The target is cytochrome c-551 from an unclassified gammaproteobacterium, possibly a single domain of the full protein, and the binder is an antibody Fv. Every structure and outcome described here is computed rather than measured.

Target sequence: MAACGNPGPSGTPPDTGSGAAPGPRAAAPLTLAKKSGCLACHKVDGKLMGPAWTAVAERYRGDPDARNRLINKVKSGGAGNWTKVTGGMPMPPNYPRVSDEDITKLVDFVLALKK

Starting design: VH: QVQLQQSGPGLVKPSGTLSLTCAVSGASISSASYLSWVRQSPGRGLEWIGGILYLGYPFYSPSLKSRVTMSVDQPKNQFSLHLTSVTAADTAVYYCARKEGQRPYWGQGTLVTVSS VL: DIQLTQSPSSLSVSVGDRVTITCRASQAINDHLAWYQQKPGKAPKLLLYAADMLQSGVPSRFSGSGSGTDFTLTISSLQPEDFATYYCQHMDLYIFFGGGTKVEIK

A model of the two together, with the target as the first chain:
């Protein structure tokens, strides 16, 4: 999700390998979130710089368009519907630093959270 | 207490490069923040020049993009502005700013005059 | 690019007056708008963020409203220290300022 603690910016193409050694499995969602930099600004159950992921899941529960909207928001960054939580701070762009596939997995994980 | 201290020359020759540095104390520039430069000339109000969000790639004002570069010196906890090919229209008070959450911090301002 | 148009560009008012300043965005910007106060020779001071959230330490006579394209800053009863220029600002990845409104004591 939103990543405040990005490693330095990169416009360079990623390495050909995805990094996973024993087959094409994605890392576990929280491990993937950490590797992607999301946990610098987000917690699952609490506010940090950005909204708690459970709050995001709750806000968009039942919204059939939320998945694509959030995927695009994570890719492009910017301010969203959480300005009162962030104090006006935008989320940094995460694409292409984080792949389309990984962003999609992370958004699906967040939207599936309960409470 | 977070403080922003600006430095750099206040007089620049036309066609030269304007260079300013902002030193941050009381907080790390590596923390989640938006680092920016804003200028203000008589009669034109506040104009955003560019910003760096959480040490990512910079975003620049479209009108200045071809002439502006921002950079960060993490060991010195400083960030800088470079504006090339300056003219009299670039004469202004320049401010650095740092925002983390809702609270912005501003430098003291530097009048830069572009004159022969 | 997002353009912010402030109205009026200036006004002359008396202590105790209710002051209303508007900011119109060229496209919808949700609540991504802040209001700043600036006095001569000083850096801008944040008054409100997220259209209507009062910054800590700012007097409650300042309030904001609006979302989308039309935003308003209100000073309910002008005080002598409120003589200043006021700017709206849109912050996303890019930042845009309105042209400013100079509030002068009549």
């Amino acid at each position: 999700m939103a990543a405040c603690g990005n490693p330095g910016p990169s416009g360079t193409p990623p390495d050909t390998g995805s990094g996973a050694a024993p087959g094409p499995r994605a890392a576990a969602p929280l491990t993937l979130a950490k590797k992607s930099g999301c946990l610098a600004c987000h917690k699952v159950d609490g506010k940090l710089m950005g909204p708690a992921w459970t709050a995001v899941a709750e806000r968009y529960r039942g919204d059939p368009d939320a998945r694509n909207r959030l995927i695009n928001k994570v890719k492009s960054g910017g301010a969203g519907n959480w300005t009162k939580v962030t104090g006006g701070m935008p989320m940094p762009p995460n694409y292409p630093r984080v792949s389309d596939e990984d962003i999609t997995k992370l958004v699906d994980f967040v939207l599936a959270l309960k409470k | 207490q977070v403080q922003l201290q600006q430095s750099g020359p206040g007089l620049v020759k036309p066609s030269g490069t304007l260079s300013l540095t902002c030193a941050v104390s009381g907080a790390s520039i590596s923390s989640a923040s938006y680092l920016s430069w804003v200028r203000q000339s008589p009669g034109r109000g506040l104009e955003w020049i560019g910003g760096i969000l959480y040490l990512g790639y910079p975003f620049y004002s479209p009108s200045l993009k071809s002439r502006v570069t921002m950079s960060v010196d993490q060991p010195k906890n400083q960030f800088s502005l470079h504006l090339t090919s300056v003219t009299a229209a670039d004469t202004a008070v320049y401010y650095c700013a740092r925002k983390e959450g809702q609270r912005p911090y501003w430098g003291q301002g530097t009048l830069v005059t572009v004159s022969s | 690019d997002i353009q912010l148009t402030q109205s009026p560009s200036s006004l002359s008012v008396s202590v105790g007056d209710r002051v209303t300043i508007t900011c119109r965005a060229s496209q919808a910007i949700n609540d991504h708008l802040a209001w700043y106060q600036q006095k001569p020779g000083k850096a801008p001071k944040l008054l409100l963020y997220a259209a209507d959230m009062l910054q800590s330490g700012v007097p409650s006579r300042f309030s904001g409203s609006g979302s989308g394209t039309d935003f308003t800053l209100t000073i309910s009863s002008l005080q002598p220290e409120d003589f200043a220029t006021y700017y709206c600002q849109h912050m996303d990845l890019y930042i845009f300022f309105g042209g400013g409104t100079k509030v002068e004591i009549k």

Numbering runs sequentially along each chain. Binder residues are labelled heavy or light, and all others belong to the target.

The starting design sits mainly on the target's stretch from Gly77 to Pro93. Heavy Tyr34 and Lys99 rest on Met89, heavy Leu53 and Phe59 cover Pro90, Pro92 and Pro93, and heavy Tyr54 reaches Cys4. Light His32 and Asp92 hydrogen-bond to the backbone of Gly80 and Ala79, respectively, while light Asp31 and Asp52 form salt bridges with Lys84.

Step 1. After heavy Leu55Phe and light Asn30Lys, the binder is predicted to bind about as before. Heavy Leu55 in CDR-H2 only grazes Gly8, whereas phenylalanine lies against Cys4, Gly5, Ala40 and Cys41. Light Lys30 keeps the hydrogen bond to Asn81. Lost contacts, including heavy Phe59 with Pro93, may offset the gains, and the starting design stays.

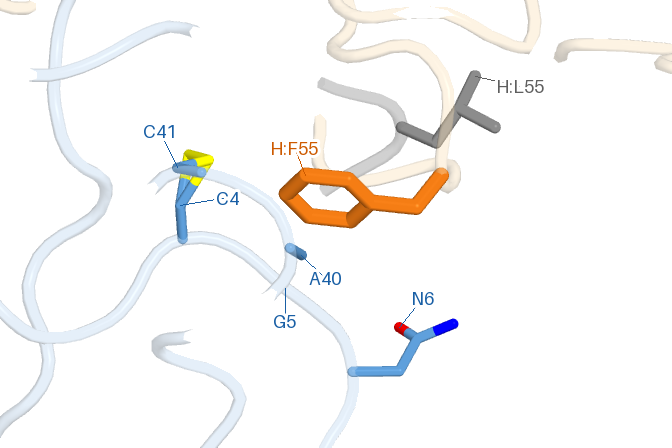
Heavy Leu55Phe near Cys4, Ala40 and Cys41, with the old binder laid onto the new pose (old side chain gray, new orange, target blue). These views use one predicted model apiece and draw its polar contacts as dashes; only those that persist from model to model count as bonds in the text.

Step 2. Heavy Phe59Val/Lys99Leu/Glu100Asp with light Asp31Gln appears to impair predicted binding severely. The variant cannot be placed reliably, so its contacts are unknown. Removing the ring that covers Pro93 and a charge that pairs with Lys84 could both be costly.

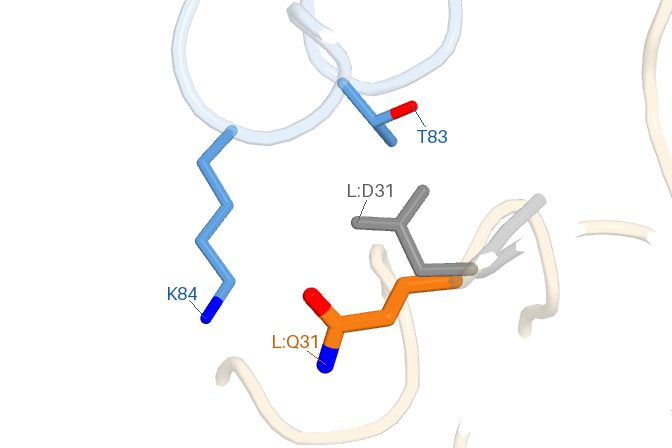
Light Asp31Gln beside Thr83 and Lys84.

Step 3. The binder receives heavy Leu53Ile/Lys99Val/Gln102Thr and light Ala50Gln, and its predicted affinity falls sharply. Again no dependable pose emerges. Light Ala50 in CDR-L2 lies directly against Thr83 and Lys84, where glutamine may not fit, but the three heavy mutations also alter contact residues.

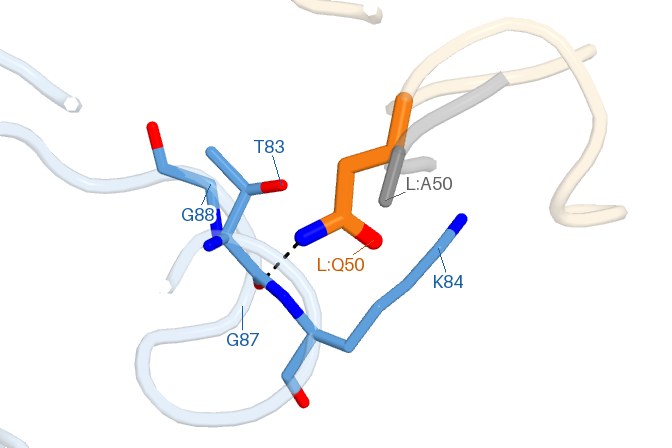
Light Ala50Gln near Thr83, Lys84 and Gly88.

Step 4. For the variant heavy Tyr54Phe/Tyr57Asn/Gln102Ala with light Asn30Lys, predicted affinity is higher. Without its hydroxyl, heavy residue 54 adds Ala3 and Pro92 to its Cys4 contact, which suggests that this patch suits a nonpolar group. Heavy Ala102 still touches Gly87, light Lys30 still bonds to Asn81, and heavy residue 57 has no stable contact either way. No single mutation can take the credit, and all four are carried forward.

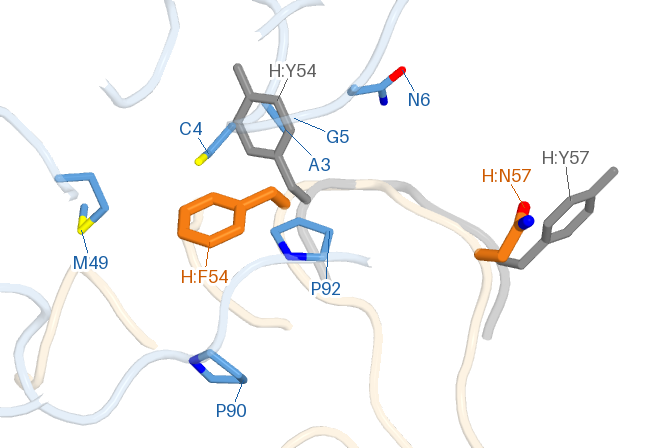
Heavy Tyr54Phe/Tyr57Asn with Ala3, Cys4 and Pro92.

Step 5. Versus the best design so far, light Asp31Glu/Ala50Glu is predicted to bind much worse. Light Asp31 in CDR-L1 hydrogen-bonds to Thr83 and pairs with Lys84, but the longer glutamate hardly reaches either. Light Glu50 bonds to Thr83, yet the backbone bond to Lys84 disappears. Charge alone seems insufficient without the geometry to place it.

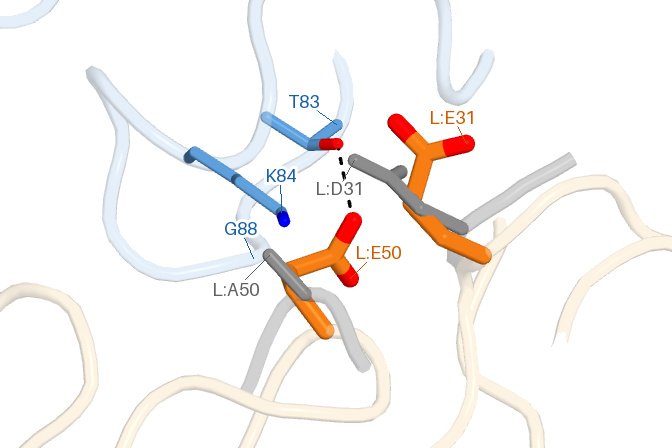
Light Asp31Glu/Ala50Glu around Thr83, Lys84 and Gly88.

Step 6. After heavy Ser30Asp and light Asp31Phe, the binder is expected to bind far more loosely, and its pose is uncertain. Heavy Ser30 only brushes Met1, so the likelier cause is phenylalanine, which can supply neither polar bond of light Asp31.

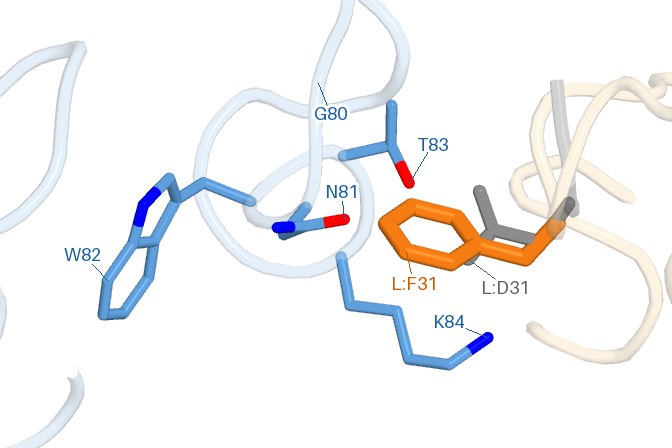
Light Asp31Phe near Thr83 and Lys84, with the variant laid onto the earlier design's pose.

Step 7. Heavy Gly101Arg with light Asp92Arg appears to weaken predicted binding greatly. No reliable placement is found. Heavy Gly101 skims Met49, Thr86, Gly87 and Met89, while light Asp92 nestles against Gly78 and Ala79. Either site may lack room for arginine.

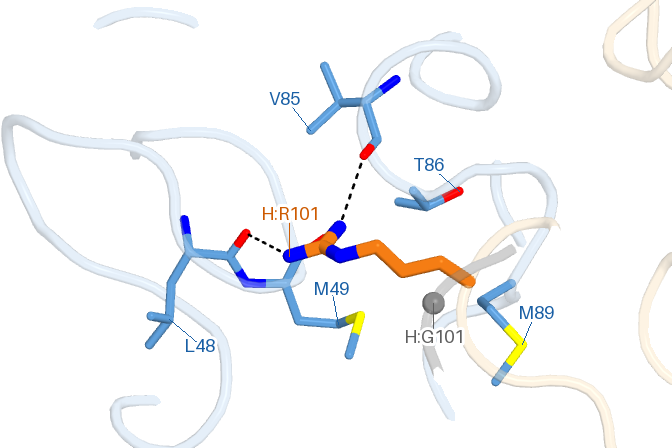
Heavy Gly101Arg near Met49, Thr86 and Met89.

Step 8. Heavy Ala32Pro/Glu100Arg is introduced, and predicted affinity rises. Neither original residue holds a stable contact. Now heavy Pro32 in CDR-H1 meets Cys41 and Met49, heavy Arg100 in CDR-H3 lies against Met49, and heavy Phe54 gains Cys41 and Met89. The proline ring and arginine's long stem plausibly extend the nonpolar interface. This becomes the best design so far.

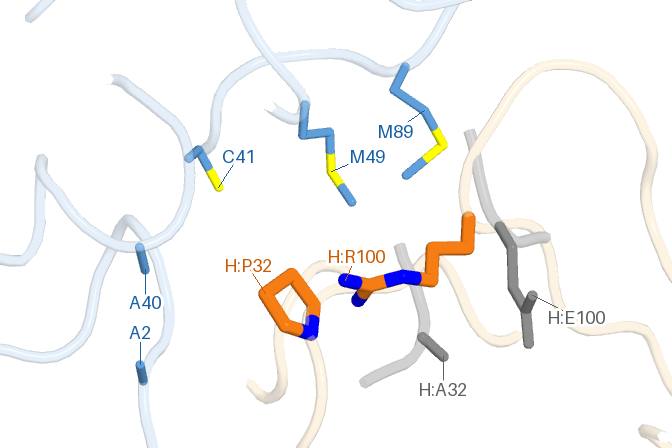
Heavy Ala32Pro/Glu100Arg near Cys41 and Met49, with the old binder laid onto the new pose.

Step 9. For heavy Tyr34Val/Phe54Ile with light Asp92Asn/Leu93His, predicted affinity is lower. Heavy Val34 retains Met89 and Pro90, but heavy Ile54 loses Met49 and Met89. Light Asn92 keeps the Ala79 backbone bond, while light His93 gives up Gly78 and Pro90 and bonds to the Ser76 backbone. Reduced nonpolar coverage may explain the decline.

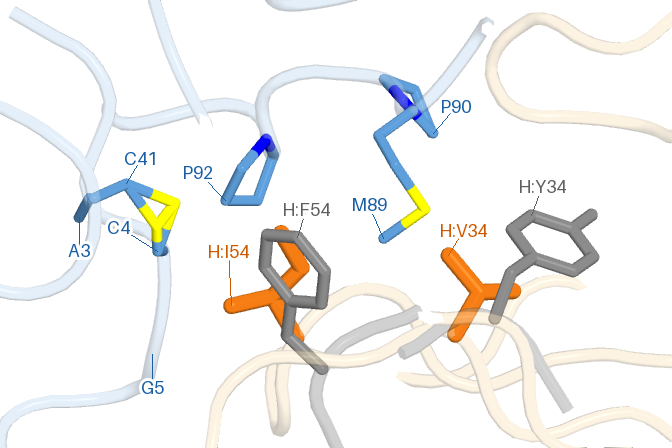
Heavy Tyr34Val/Phe54Ile with Cys4, Met89, Pro90 and Pro92.

Step 10. Versus the best design so far, heavy Phe54Trp with light Asp92Tyr binds much worse in the prediction. Tryptophan keeps Cys4 and Cys41 but loses Met49, Met89 and Pro92. Tyrosine forfeits the Ala79 backbone bond and makes only glancing contacts. One or both rings may be too bulky to settle in.

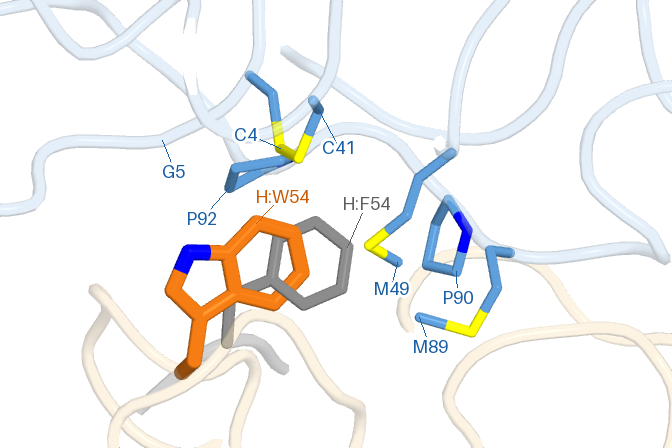
Heavy Phe54Trp among Cys4, Cys41, Met89 and Pro92.

Step 11. After light Asp52Asn/Asp92Ser, the binder is predicted to bind much as before. Light Asn52 replaces a salt bridge to Lys84 with a hydrogen bond, and light Ser92 preserves the Ala79 backbone bond despite less packing. Neither charge seems essential while these bonds survive. The step 8 design stays.

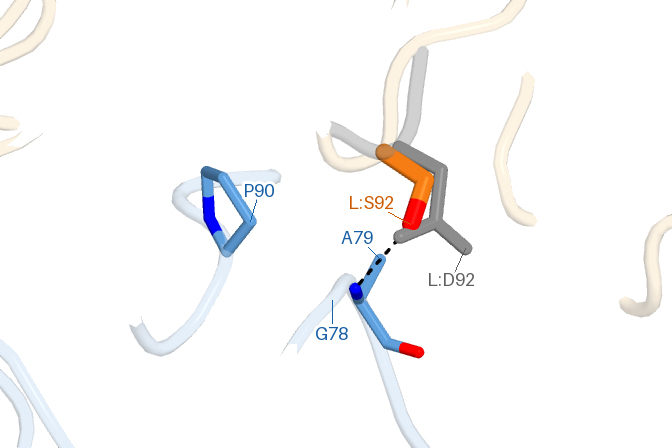
Light Asp92Ser beside Gly78 and Ala79.

Step 12. Light Met91Tyr/Asp92Leu appears to reduce predicted binding drastically, leaving no trustworthy pose. These CDR-L3 neighbours normally face Pro90 and the Gly78–Ala79 backbone. Tyrosine may crowd the proline, and leucine's side chain offers no hydrogen bond.

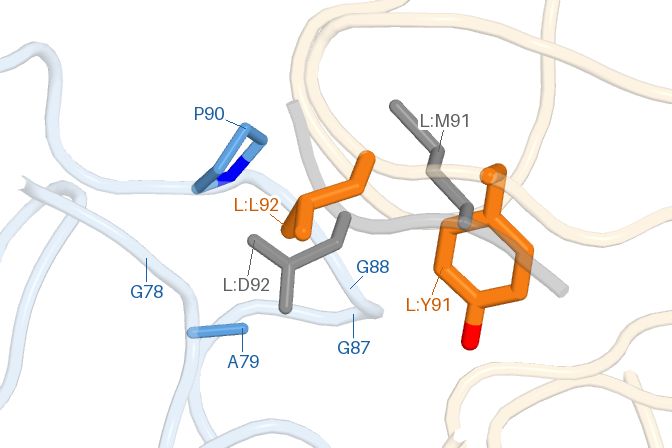
Light Met91Tyr/Asp92Leu near Gly78, Ala79 and Pro90.

Step 13. The binder takes heavy Ser33Gly/Gly101Pro and light Tyr49Arg/Leu93Asn, and its predicted affinity drops steeply. Heavy Gly33 and light Arg49 keep their predecessors' contacts, and heavy Pro101 packs more closely on Thr86 and Met89. However, light Asn93 trades Gly78, Pro90 and Pro93 for a Ser76 backbone bond, heavy Phe54 loses Met89 and Pro92, and heavy Lys99 loses its bond to Gly87. As in step 9, reaching Ser76 seems poor compensation.

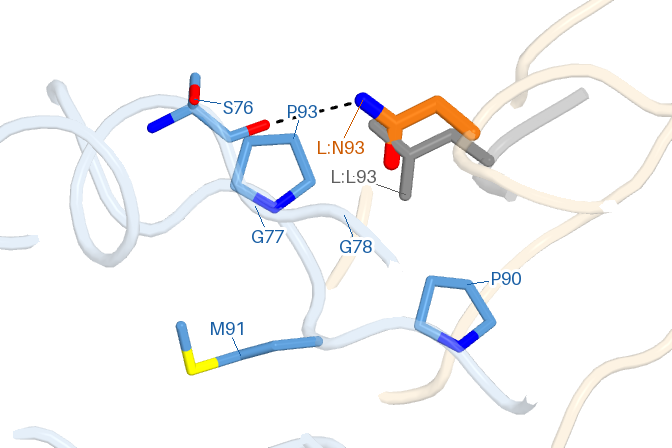
Light Leu93Asn near Ser76, Pro90 and Pro93.

Step 14. For light Asp52Asn/Leu93Val, predicted affinity is lower. Light Asn52 again hydrogen-bonds to Lys84. The shorter valine touches only Pro90, and heavy Tyr34 and light Met91 both slip off that proline. Since light Asp52Asn was tolerated in step 11, the loss of leucine's reach is the likelier cause.

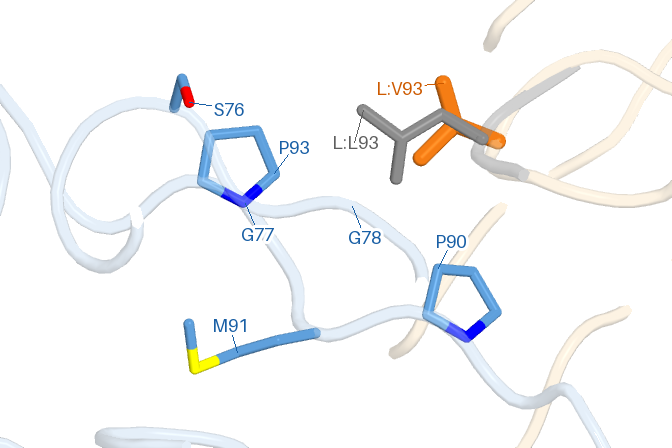
Light Leu93Val near Gly78, Pro90 and Pro93.

Step 15. Versus the best design so far, heavy Arg100Trp/Ala102Gln with light Asp31Tyr/Met91Tyr is predicted to bind far worse. Without a credible pose, the cause remains open. Losing the light Asp31 salt bridge and crowding Pro90 with tyrosine would both fit earlier steps.

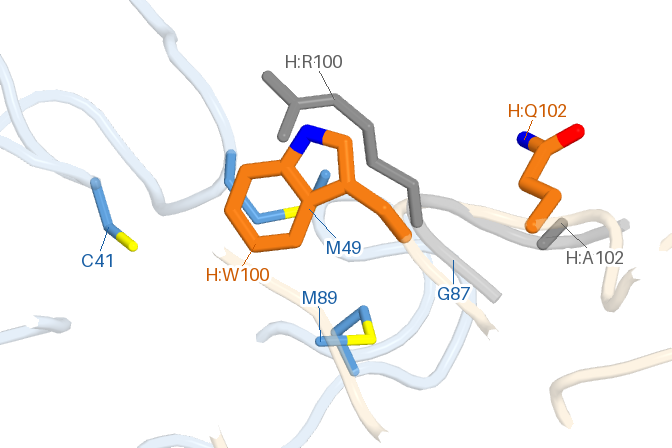
Heavy Arg100Trp/Ala102Gln with Met49, Gly87 and Met89.

Step 16. After heavy Arg100Trp and light Asp31Trp, the binder is expected to bind much more loosely. Heavy Trp100 covers Cys41 and Met49, though heavy Pro32 loses Met49. Light Trp31 bonds to Thr83 and lies against Asn81 and Lys84, but cannot form a salt bridge. The added ring surface apparently fails to make up for the losses.

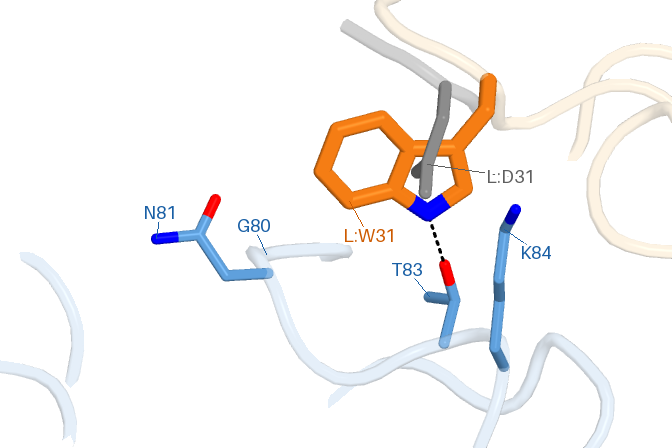
Light Asp31Trp beside Asn81, Thr83 and Lys84.

Step 17. Heavy Phe54Met with light Met53Glu appears to improve predicted binding. Light Glu53 keeps methionine's packing on Lys84 and adds a salt bridge. Heavy Met54 retains only Cys4 and Pro92, so broad coverage from that position seems dispensable. The new charge pair is the more evident explanation, although neither mutation is tested alone. Both are carried forward.

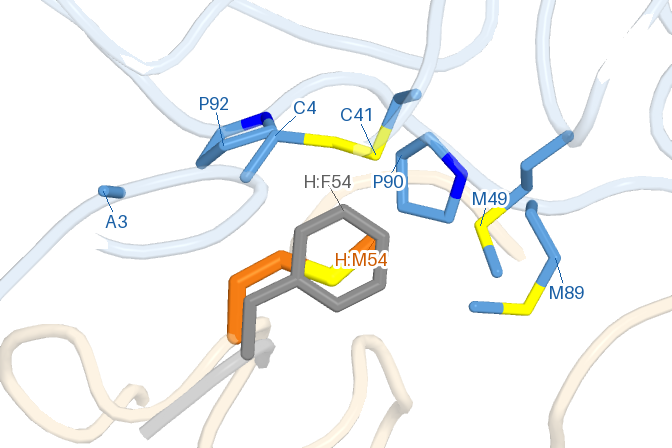
Heavy Phe54Met near Cys4, Met89 and Pro92.

The best design overall is that of step 17, carrying heavy Ala32Pro/Tyr54Met/Tyr57Asn/Glu100Arg/Gln102Ala and light Asn30Lys/Met53Glu. It is predicted to bind far better than the start, with moderate confidence in the modelled interface.

Final design: VH: QVQLQQSGPGLVKPSGTLSLTCAVSGASISSPSYLSWVRQSPGRGLEWIGGILMLGNPFYSPSLKSRVTMSVDQPKNQFSLHLTSVTAADTAVYYCARKRGARPYWGQGTLVTVSS VL: DIQLTQSPSSLSVSVGDRVTITCRASQAIKDHLAWYQQKPGKAPKLLLYAADELQSGVPSRFSGSGSGTDFTLTISSLQPEDFATYYCQHMDLYIFFGGGTKVEIK

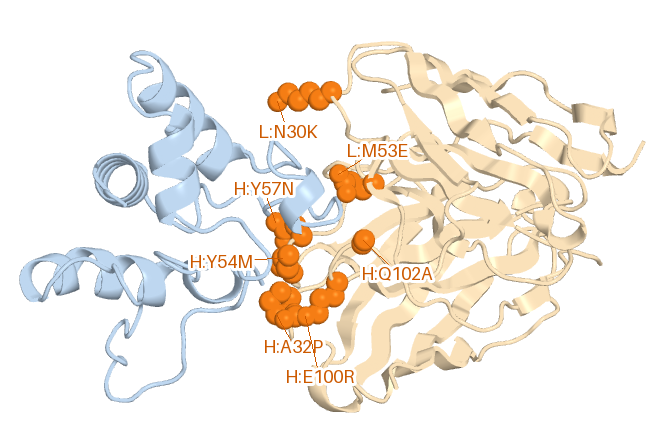
The final complex, with the target pale blue, the binder pale orange and side chains that differ from the start as orange spheres.

For this target, the predictions favor acidic side chains around Lys84, from light Asp31, Asp52 and Glu53, with a small light Ala50 alongside. Every variant replacing light Asp31 fares far worse, though always with other mutations, whereas light position 52 appears to tolerate asparagine. The Gly78–Gly80 backbone suits hydrogen bonds from light His32 and from a small polar residue, aspartate or serine, at light position 92.

Met89 and the nearby prolines call for nonpolar cover from heavy Tyr34, Leu53 and Phe59 and light Met91 and Leu93, with heavy Lys99 resting on Met89 and bonding to Gly87. Methionine or phenylalanine at heavy position 54 spans Cys4 and Pro92, and heavy Pro32 and Arg100 extend the interface to Met49. The predictions argue against bulky replacements at light positions 31, 50, 91 and 92, against shorter or polar ones at light position 93, and against giving up well-placed polar bonds for extra surface.